Student: The target is a DUF1499 domain-containing protein from Thermoactinomycetaceae.

Target sequence: MSGMKRFFSGITETGEHAAETDLKTHYYRARAAEAGERLLQLPKQNPSFKLIHYDQERGEVMFEYKNALGLTHDIVVTIFSITPIRSAVDIHAAIRGRIFDFGWNRKIVRLIYAHLNQTLTTESGA

Starting nanobody: DVQLQASGGGSVQAGGSLRLSCVASQNESYPPIMGWYRQVPGSQRERVALILLGSADYAGSVEGRFTISRDNAKNSIYLQMNNLKPEDSAVYYCRAGIRDSYWGQGTQVTVSS

A model of the two together, with the target as the first chain:
Amino acid sequence: MSGMKRFFSGITETGEHAAETDLKTHYYRARAAEAGERLLQLPKQNPSFKLIHYDQERGEVMFEYKNALGLTHDIVVTIFSITPIRSAVDIHAAIRGRIFDFGWNRKIVRLIYAHLNQTLTTESGA
Amino acid sequence: DVQLQASGGGSVQAGGSLRLSCVASQNESYPPIMGWYRQVPGSQRERVALILLGSADYAGSVEGRFTISRDNAKNSIYLQMNNLKPEDSAVYYCRAGIRDSYWGQGTQVTVSS
């Protein structure tokens, strides 16, 4: 296991088996379309996010995020329909360029989940 | 639903190069996350490279030797593999997104010493 390389990776991703709770997949009592709709409002709440594209059929919302040093991150939020009224959300964030992230990606993940947690009902994972 | 077909494998001596290709059949939406994985018999598949829009990440064992790239017009990704080593021998697969369970047929890469 190359933990040091993951530590300095330019990409941070969430998943069911992530060691850290804030990087685990989050679940919501919401239709996938509703979760997508809430994500579309995120740039109004935080102008560091810029909406690039929303693919409702695939459940993918794409943002750019400009961090405090003016560096750009690419972000894909993936929404999975678990049932018609229950969705899972995963996030991938990547700092643009060949530079170390130094924790900005994790901050971005937390910001996105905080927005969803404030606007949707959270649920336990499967 | 995205159909993926990996190709470009073959046999090469250590130090050689190969270029793998993966074509996605869906043209209605741009798959923002794509990746290359490999599997040696008796082992779990491991991710070799990930491309997220314009940003790439690599497994440490291939950093500096492999390059993932994307051609949006052709809905394709590529894996340029340079300075190949025998431990790179595996079946290579491509994947779109993180929830697509269809791996399709892989392409065999064999590197002889």
């Amino acid at each position: 296991m190359s933990g040091m390389k993951r530590f300095f990776s330019g990409i941070t991703e969430t998943g069911e088996h992530a060691a850290e709770t804030d990087l685990k997949t989050h679940y919501y009592r919401a239709r996938a379309a509703e979760a997508g709709e809430r994500l579309l409002q995120l740039p109004k709440q935080n102008p560091s996010f810029k909406l690039i594209h929303y693919d409702q059929e695939r459940g993918e919302v794409m943002f750019e995020y400009k961090n405090a040093l003016g560096l750009t991150h690419d972000i894909v939020v993936t929404i999975f329909s678990i049932t018609p009224i229950r969705s899972a959300v995963d996030i991938h964030a990547a700092i643009r360029g060949r530079i170390f992230d130094f924790g900005w990606n994790r901050k971005i993940v937390r910001l996105i989940y905080a927005h969803l947690n404030q606007t949707l009902t959270t649920e336990s994972g499967a | 639903d995205v159909q993926l077909q990996a190709s470009g494998g073959g046999s090469v001596q250590a130090g050689g190069s190969l270029r793998l290709s993966c074509v996605a059949s869906q043209n209605e939406s741009y798959p923002p996350i794509m990746g290359w994985y490999r599997q040696v018999p008796g082992s779990q598949r491991e991710r070799v490279a990930l491309i997220l829009l314009g940003s790439a990440d690599y497994a440490g064992s291939v950093e500096g030797r492999f390059t993932i790239s994307r051609d949006n017009a052709k809905n394709s990704i590529y894996l340029q593999m340079n300075n190949l080593k025998p431990e790179d021998s595996a079946v290579y697969y491509c994947r779109a997104g993180i929830r697509d369970s269809y791996w399709g047929q892989g392409t065999q890469v064999t590197v002889s010493s």

Tutor: Every structure and outcome here is a computed prediction, and none is a measurement.

Student: Numbering each chain sequentially, what does G97N do in the nanobody's CDR3?

Tutor: The modelled interaction is essentially unchanged. Glycine only grazes target R58, and asparagine only grazes target E60, T78 and H92, forming no firm contact. The starting design remains the parent.

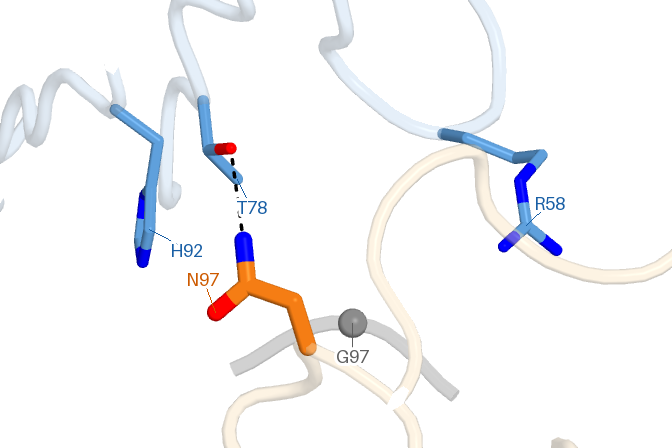
G97N near target R58, T78 and H92, with the old side chain gray, the new one orange and target residues blue. Here and below, any dashes link polar atoms that lie close in one sampled model; the text goes by what most predictions agree on, which may be fewer bonds.

Student: What about Y30H in CDR1 with L52G in CDR2?

Tutor: This variant is predicted to bind far worse, with no reliable docking arrangement. Y30 has no lasting target contact, but L52 rests against target D74, V76 and H92. Glycine would strip away that packing, though either mutation could be responsible.

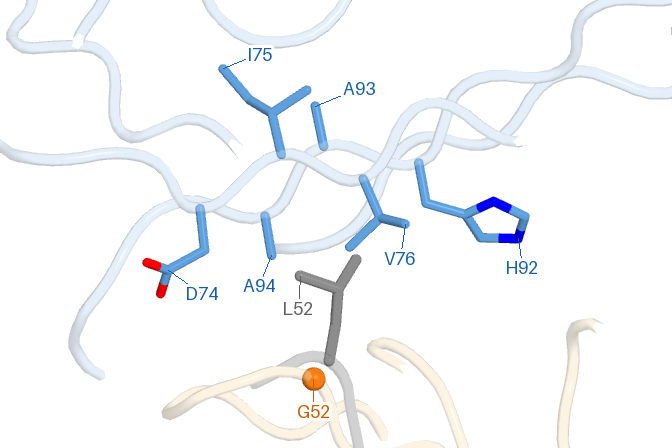
L52G, laid onto the parent's pose, near target D74, V76 and H92.

Student: And P31I with P32N, in CDR1?

Tutor: The modelled interface deteriorates sharply, and the nanobody cannot be placed with confidence. P31 only brushes target R58, while P32 lies against target E60, M62 and V76. Losing the prolines may loosen the loop, and polar asparagine may suit that partly hydrophobic patch poorly.

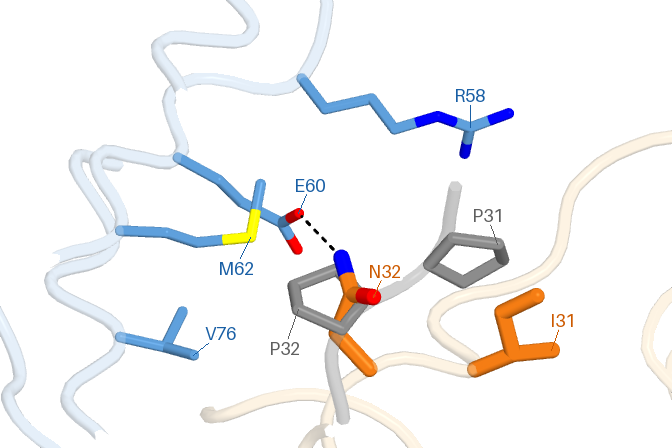
P31I and P32N near target R58, E60, M62 and V76.

Student: How does L52M fare with R99Y in CDR3?

Tutor: The pair is predicted to impair binding severely, leaving no dependable pose. It alters both L52's packing around target V76 and H92 and R99's contact with target F80, so the blame cannot be assigned.

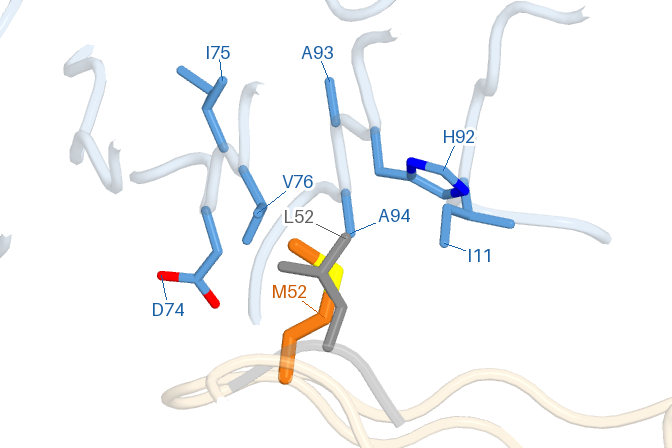
L52M near target D74, V76 and H92.

Student: What does Y30E do alone?

Tutor: The modelled interaction gets much weaker, and no convincing complex emerges. Y30 has no stable target contact, so lost contacts don't explain this. Perhaps the aromatic ring supports CDR1's shape, or a negative charge is unwelcome near the target's acidic residues.

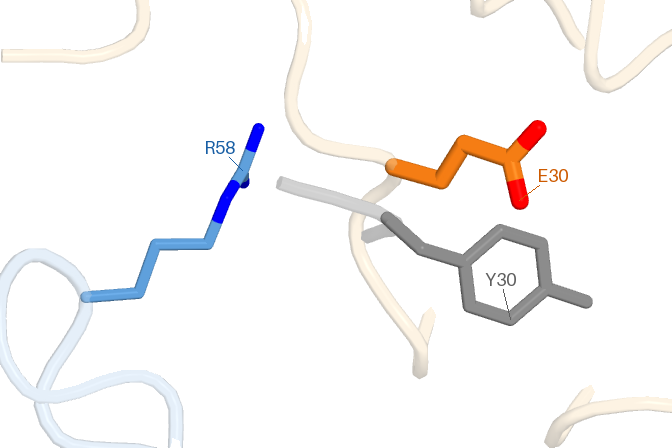
Y30E near target R58.

Student: What happens with G54K in CDR2?

Tutor: It is predicted to bind better and becomes the parent. Glycine just skims target D74, whereas lysine lies against target R96, despite their like charges. Binder S55 gains packing and a backbone hydrogen bond with target D74, and binder Y58 meets target R98, although binder D57 loses its hydrogen bond to target S9. The benefit may come from CDR2 seating more closely.

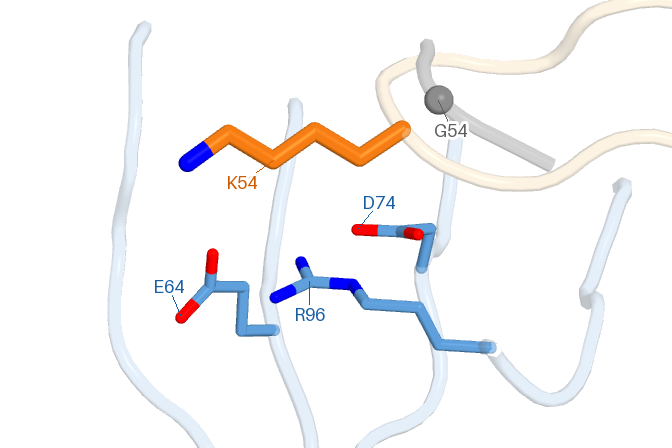
G54K near target E64, D74 and R96.

Student: What about R99G?

Tutor: Predicted binding is far worse, with no trustworthy pose. In this parent, R99 lies against target F80 and forms salt bridges with target E16 and D90. Glycine can do neither, and may also make CDR3 floppier.

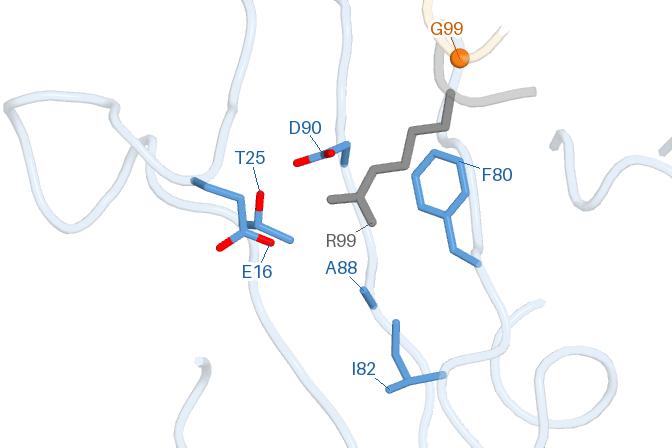
R99G, laid onto the parent's pose, near target E16, F80 and D90.

Student: And R99K?

Tutor: The modelled interaction holds steady, and the parent stays. Lysine gives up the salt bridges but keeps the F80 contact and hydrogen-bonds to the backbone of target R58 and I79. This suggests that a long, positive side chain matters more than those particular bridges.

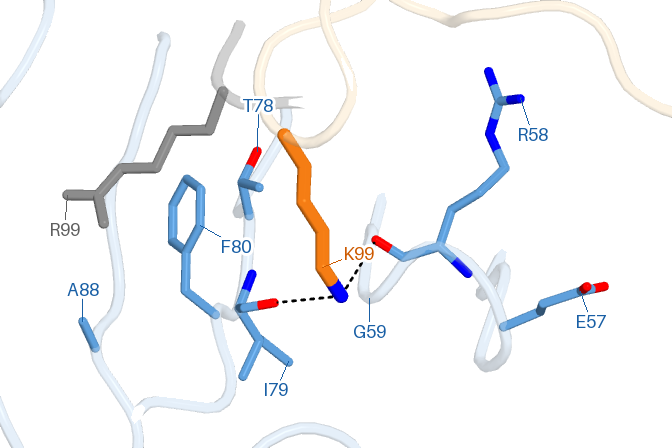
R99K near target R58, I79 and F80.

Student: What does L53I do in CDR2?

Tutor: It is predicted to bind about as well, and is not kept. Isoleucine covers the same target M62, D74 and V76 as leucine, while binder L52 trades target D74 for A93 and A94. Either branched hydrophobic residue seems to fit.

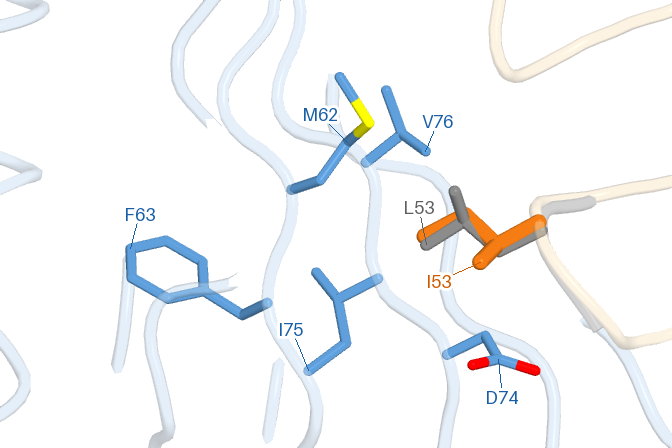
L53I near target M62, D74 and V76.

Student: How about P31T with R99I?

Tutor: This variant is predicted to bind worse. Threonine, like proline, hardly reaches target R58. Isoleucine packs against target T78 and F80, but loses arginine's salt bridges without gaining lysine's hydrogen bonds. That could explain the decline, though so could removing the proline.

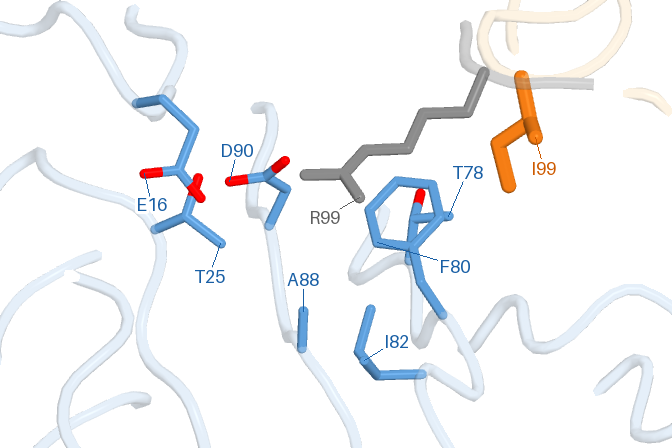
R99I near target E16, T78, F80 and D90.

Student: What does S29A do in CDR1?

Tutor: The modelled interface is no better or worse, so the parent stands. Serine's backbone hydrogen-bonds to target R58, while alanine merely brushes target D55. Binder R99's salt bridges and binder Y58's packing on target R98 also disappear, so these contacts seem dispensable here.

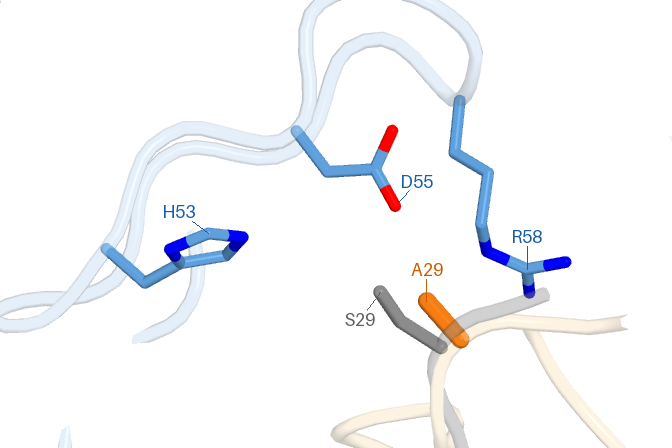
S29A near target H53, D55 and R58.

Student: And D57V in CDR2?

Tutor: The modelled interaction gets stronger, and this mutation joins G54K in the parent. Aspartate touches target I11 and hydrogen-bonds to the backbone of target G10. Valine packs against target F8, G10 and I11, and binder R47 and A59 also meet F8, although binder R99 loses its bridge to target E16. A nonpolar side chain probably suits this greasy patch better than a charge, which is costly to shield from water.

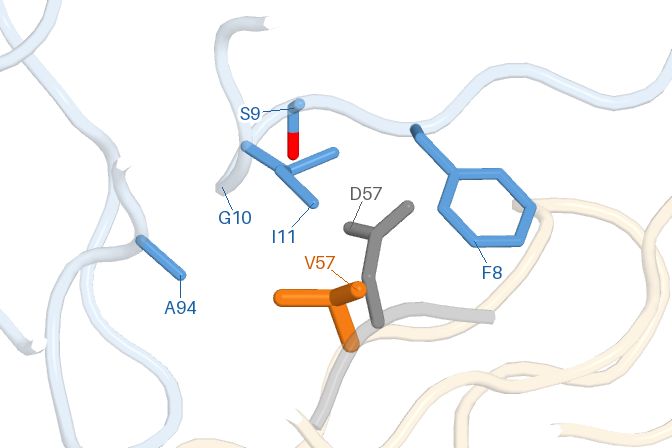
D57V near target F8, G10 and I11.

Student: What about S29Q?

Tutor: Predicted binding stays level, and the mutation is dropped. Glutamine makes no persistent target contact, losing serine's backbone bond to target R58, and binder R47 and V57 leave target F8. Position 29 seems to contribute little to this parent.

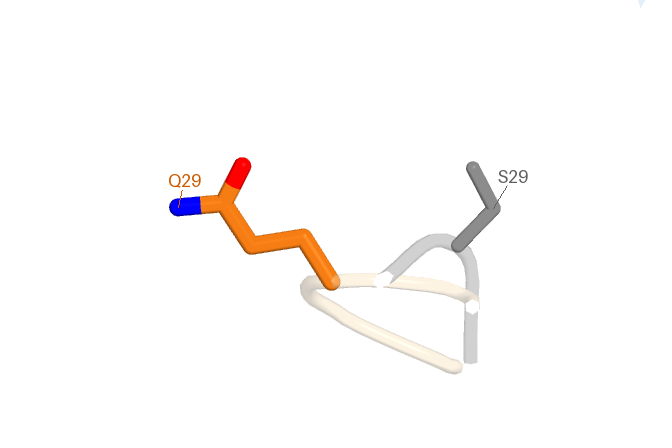
S29Q, with the parent laid onto the variant's pose and no target residue close enough to draw.

Student: What happens when L52G is paired with R99I?

Tutor: The modelled interaction becomes far weaker, and the nanobody docks differently. L52 packs against target D74, I75, V76 and H92, whereas glycine only skims target E60 and M62. Position 99 leaves target F80 to pack against K50 and E64, with backbone bonds to target E64 and R96. Losing leucine's anchor may allow the shift, but neither mutation is isolated.

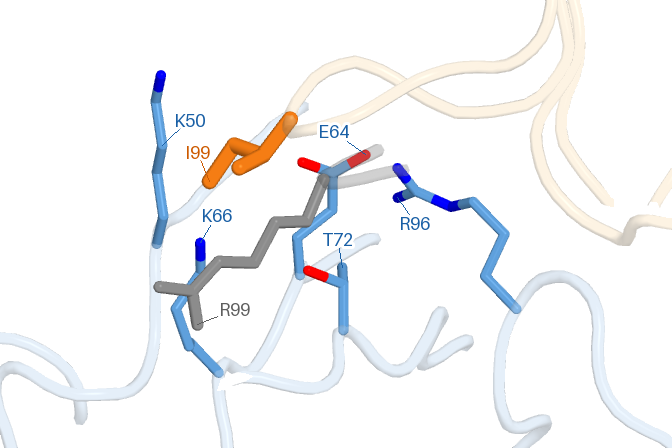
R99I, with the parent laid onto the variant's pose, near target K50, E64 and R96.

Student: And Y30F with I33L, both in CDR1?

Tutor: Together they are predicted to improve binding, and both enter the parent. Y30 only grazes target R58, while F30 hydrogen-bonds to it through the backbone. I33 packs against target V76 and H92, but L33 scarcely reaches H92. Meanwhile binder I98 gains target T78, and binder R99 bonds to the backbone of target E57 and R58. CDR1 and CDR3 may settle better together, though neither mutation can be credited alone.

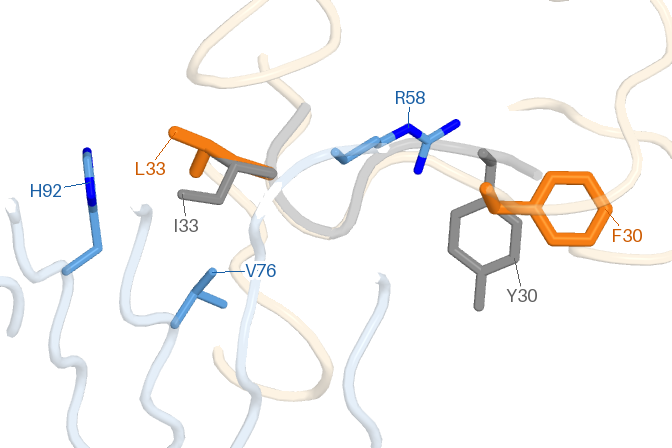
Y30F and I33L near target R58, V76 and H92.

Student: How does S29D fare with S55N in CDR2?

Tutor: The pair is predicted to bind much worse, with no credible pose. S29 now hydrogen-bonds to target D55 and R58. Binder S55 nestles against target D74 and A94, hydrogen-bonding to D74 and the backbone of target A94 and R96. Aspartate might repel target D55, asparagine might crowd serine's niche, or both.

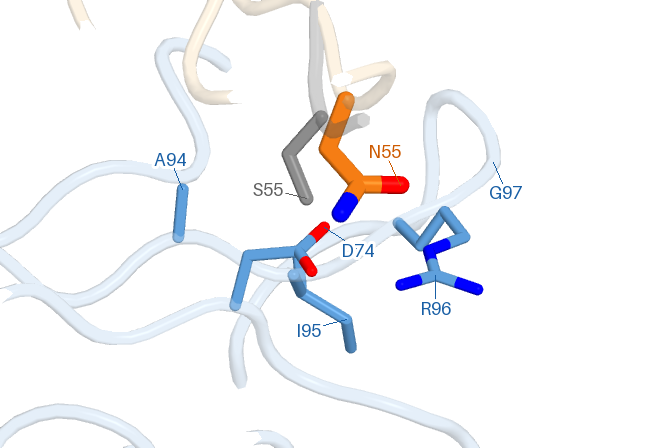
S55N, laid onto the parent's pose, near target D74, A94 and R96.

Student: What about S55E alone?

Tutor: The modelled interface deteriorates badly, and docking becomes uncertain. Glutamate would replace the small hydroxyl-bearing side chain in that network with a longer, negative one beside target D74. Crowding and repulsion are both plausible causes.

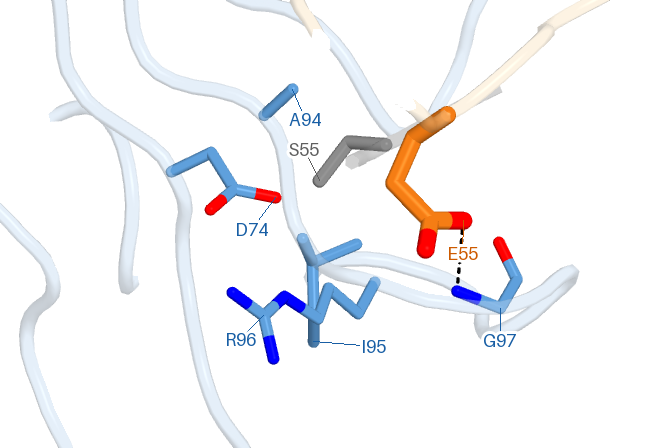
S55E near target D74, A94 and R96.

Student: What does L52Y do?

Tutor: It is predicted to impair binding greatly, and no reliable complex forms. L52 fits against target V76, H92, A93 and A94. Tyrosine's large, rigid ring probably cannot occupy the same space.

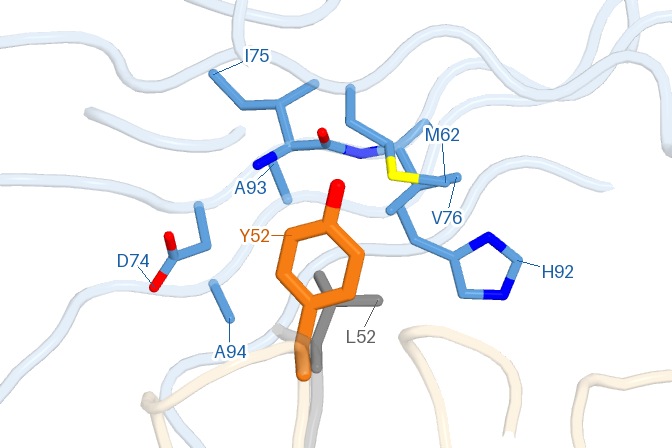
L52Y, laid onto the parent's pose, near target V76, H92, A93 and A94.

Student: And L52P?

Tutor: The modelled interaction gets far weaker, again without a settled pose. Proline lacks leucine's reach toward target V76 and H92, and may distort the CDR2 backbone. Being nonpolar is apparently not enough here.

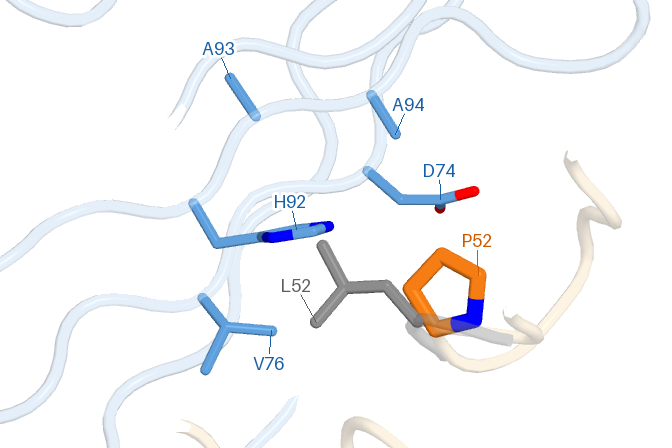
L52P near target V76, H92, A93 and A94.

Student: Which design comes out best overall?

Tutor: The parent carrying Y30F, I33L, G54K and D57V. It is predicted to bind far better than the start, with a confidently modelled interface.

Final nanobody: DVQLQASGGGSVQAGGSLRLSCVASQNESFPPLMGWYRQVPGSQRERVALILLKSAVYAGSVEGRFTISRDNAKNSIYLQMNNLKPEDSAVYYCRAGIRDSYWGQGTQVTVSS

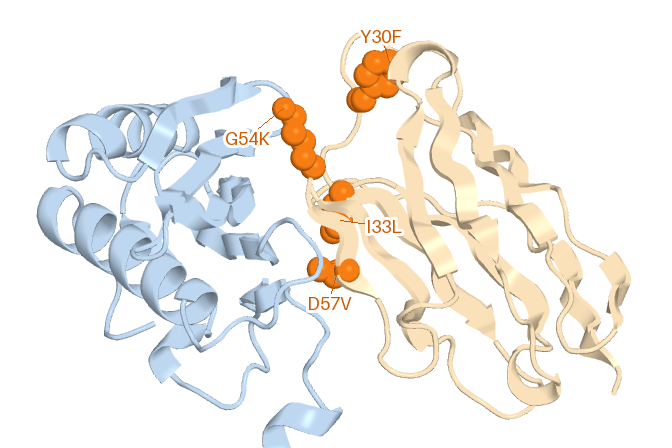
The final complex, with the target pale blue, the binder pale orange and side chains that differ from the start as orange spheres.

Student: So what does this target want from a binder?

Tutor: The predictions favor nonpolar cover for the strands bearing target M62, V76, T78 and H92, supplied by binder P32, L52, L53 and I98. Leucine is favored at 52, where every variant with a replacement is predicted to bind far worse, while 53 also accepts isoleucine.

Further along CDR2, they favor lysine at 54, small polar serine at 55 beside target D74, and valine at 57 against target G10 and I11. In CDR3, position 99 suits arginine or lysine, which can lie against target F80 while hydrogen-bonding to the target backbone. In CDR1, F30 and L33 are favored as a pair, and 29 tolerates alanine or glutamine in earlier parents.

Around the edges, the final model has salt bridges from framework R47 to target E13 and from framework E63 to target R98, which binder Y58, F66 and T67 also hold, though no variant mutates these positions.

The predictions argue against glutamate at 30 or 55, glycine at 99, tyrosine or proline at 52, and replacing both CDR1 prolines together.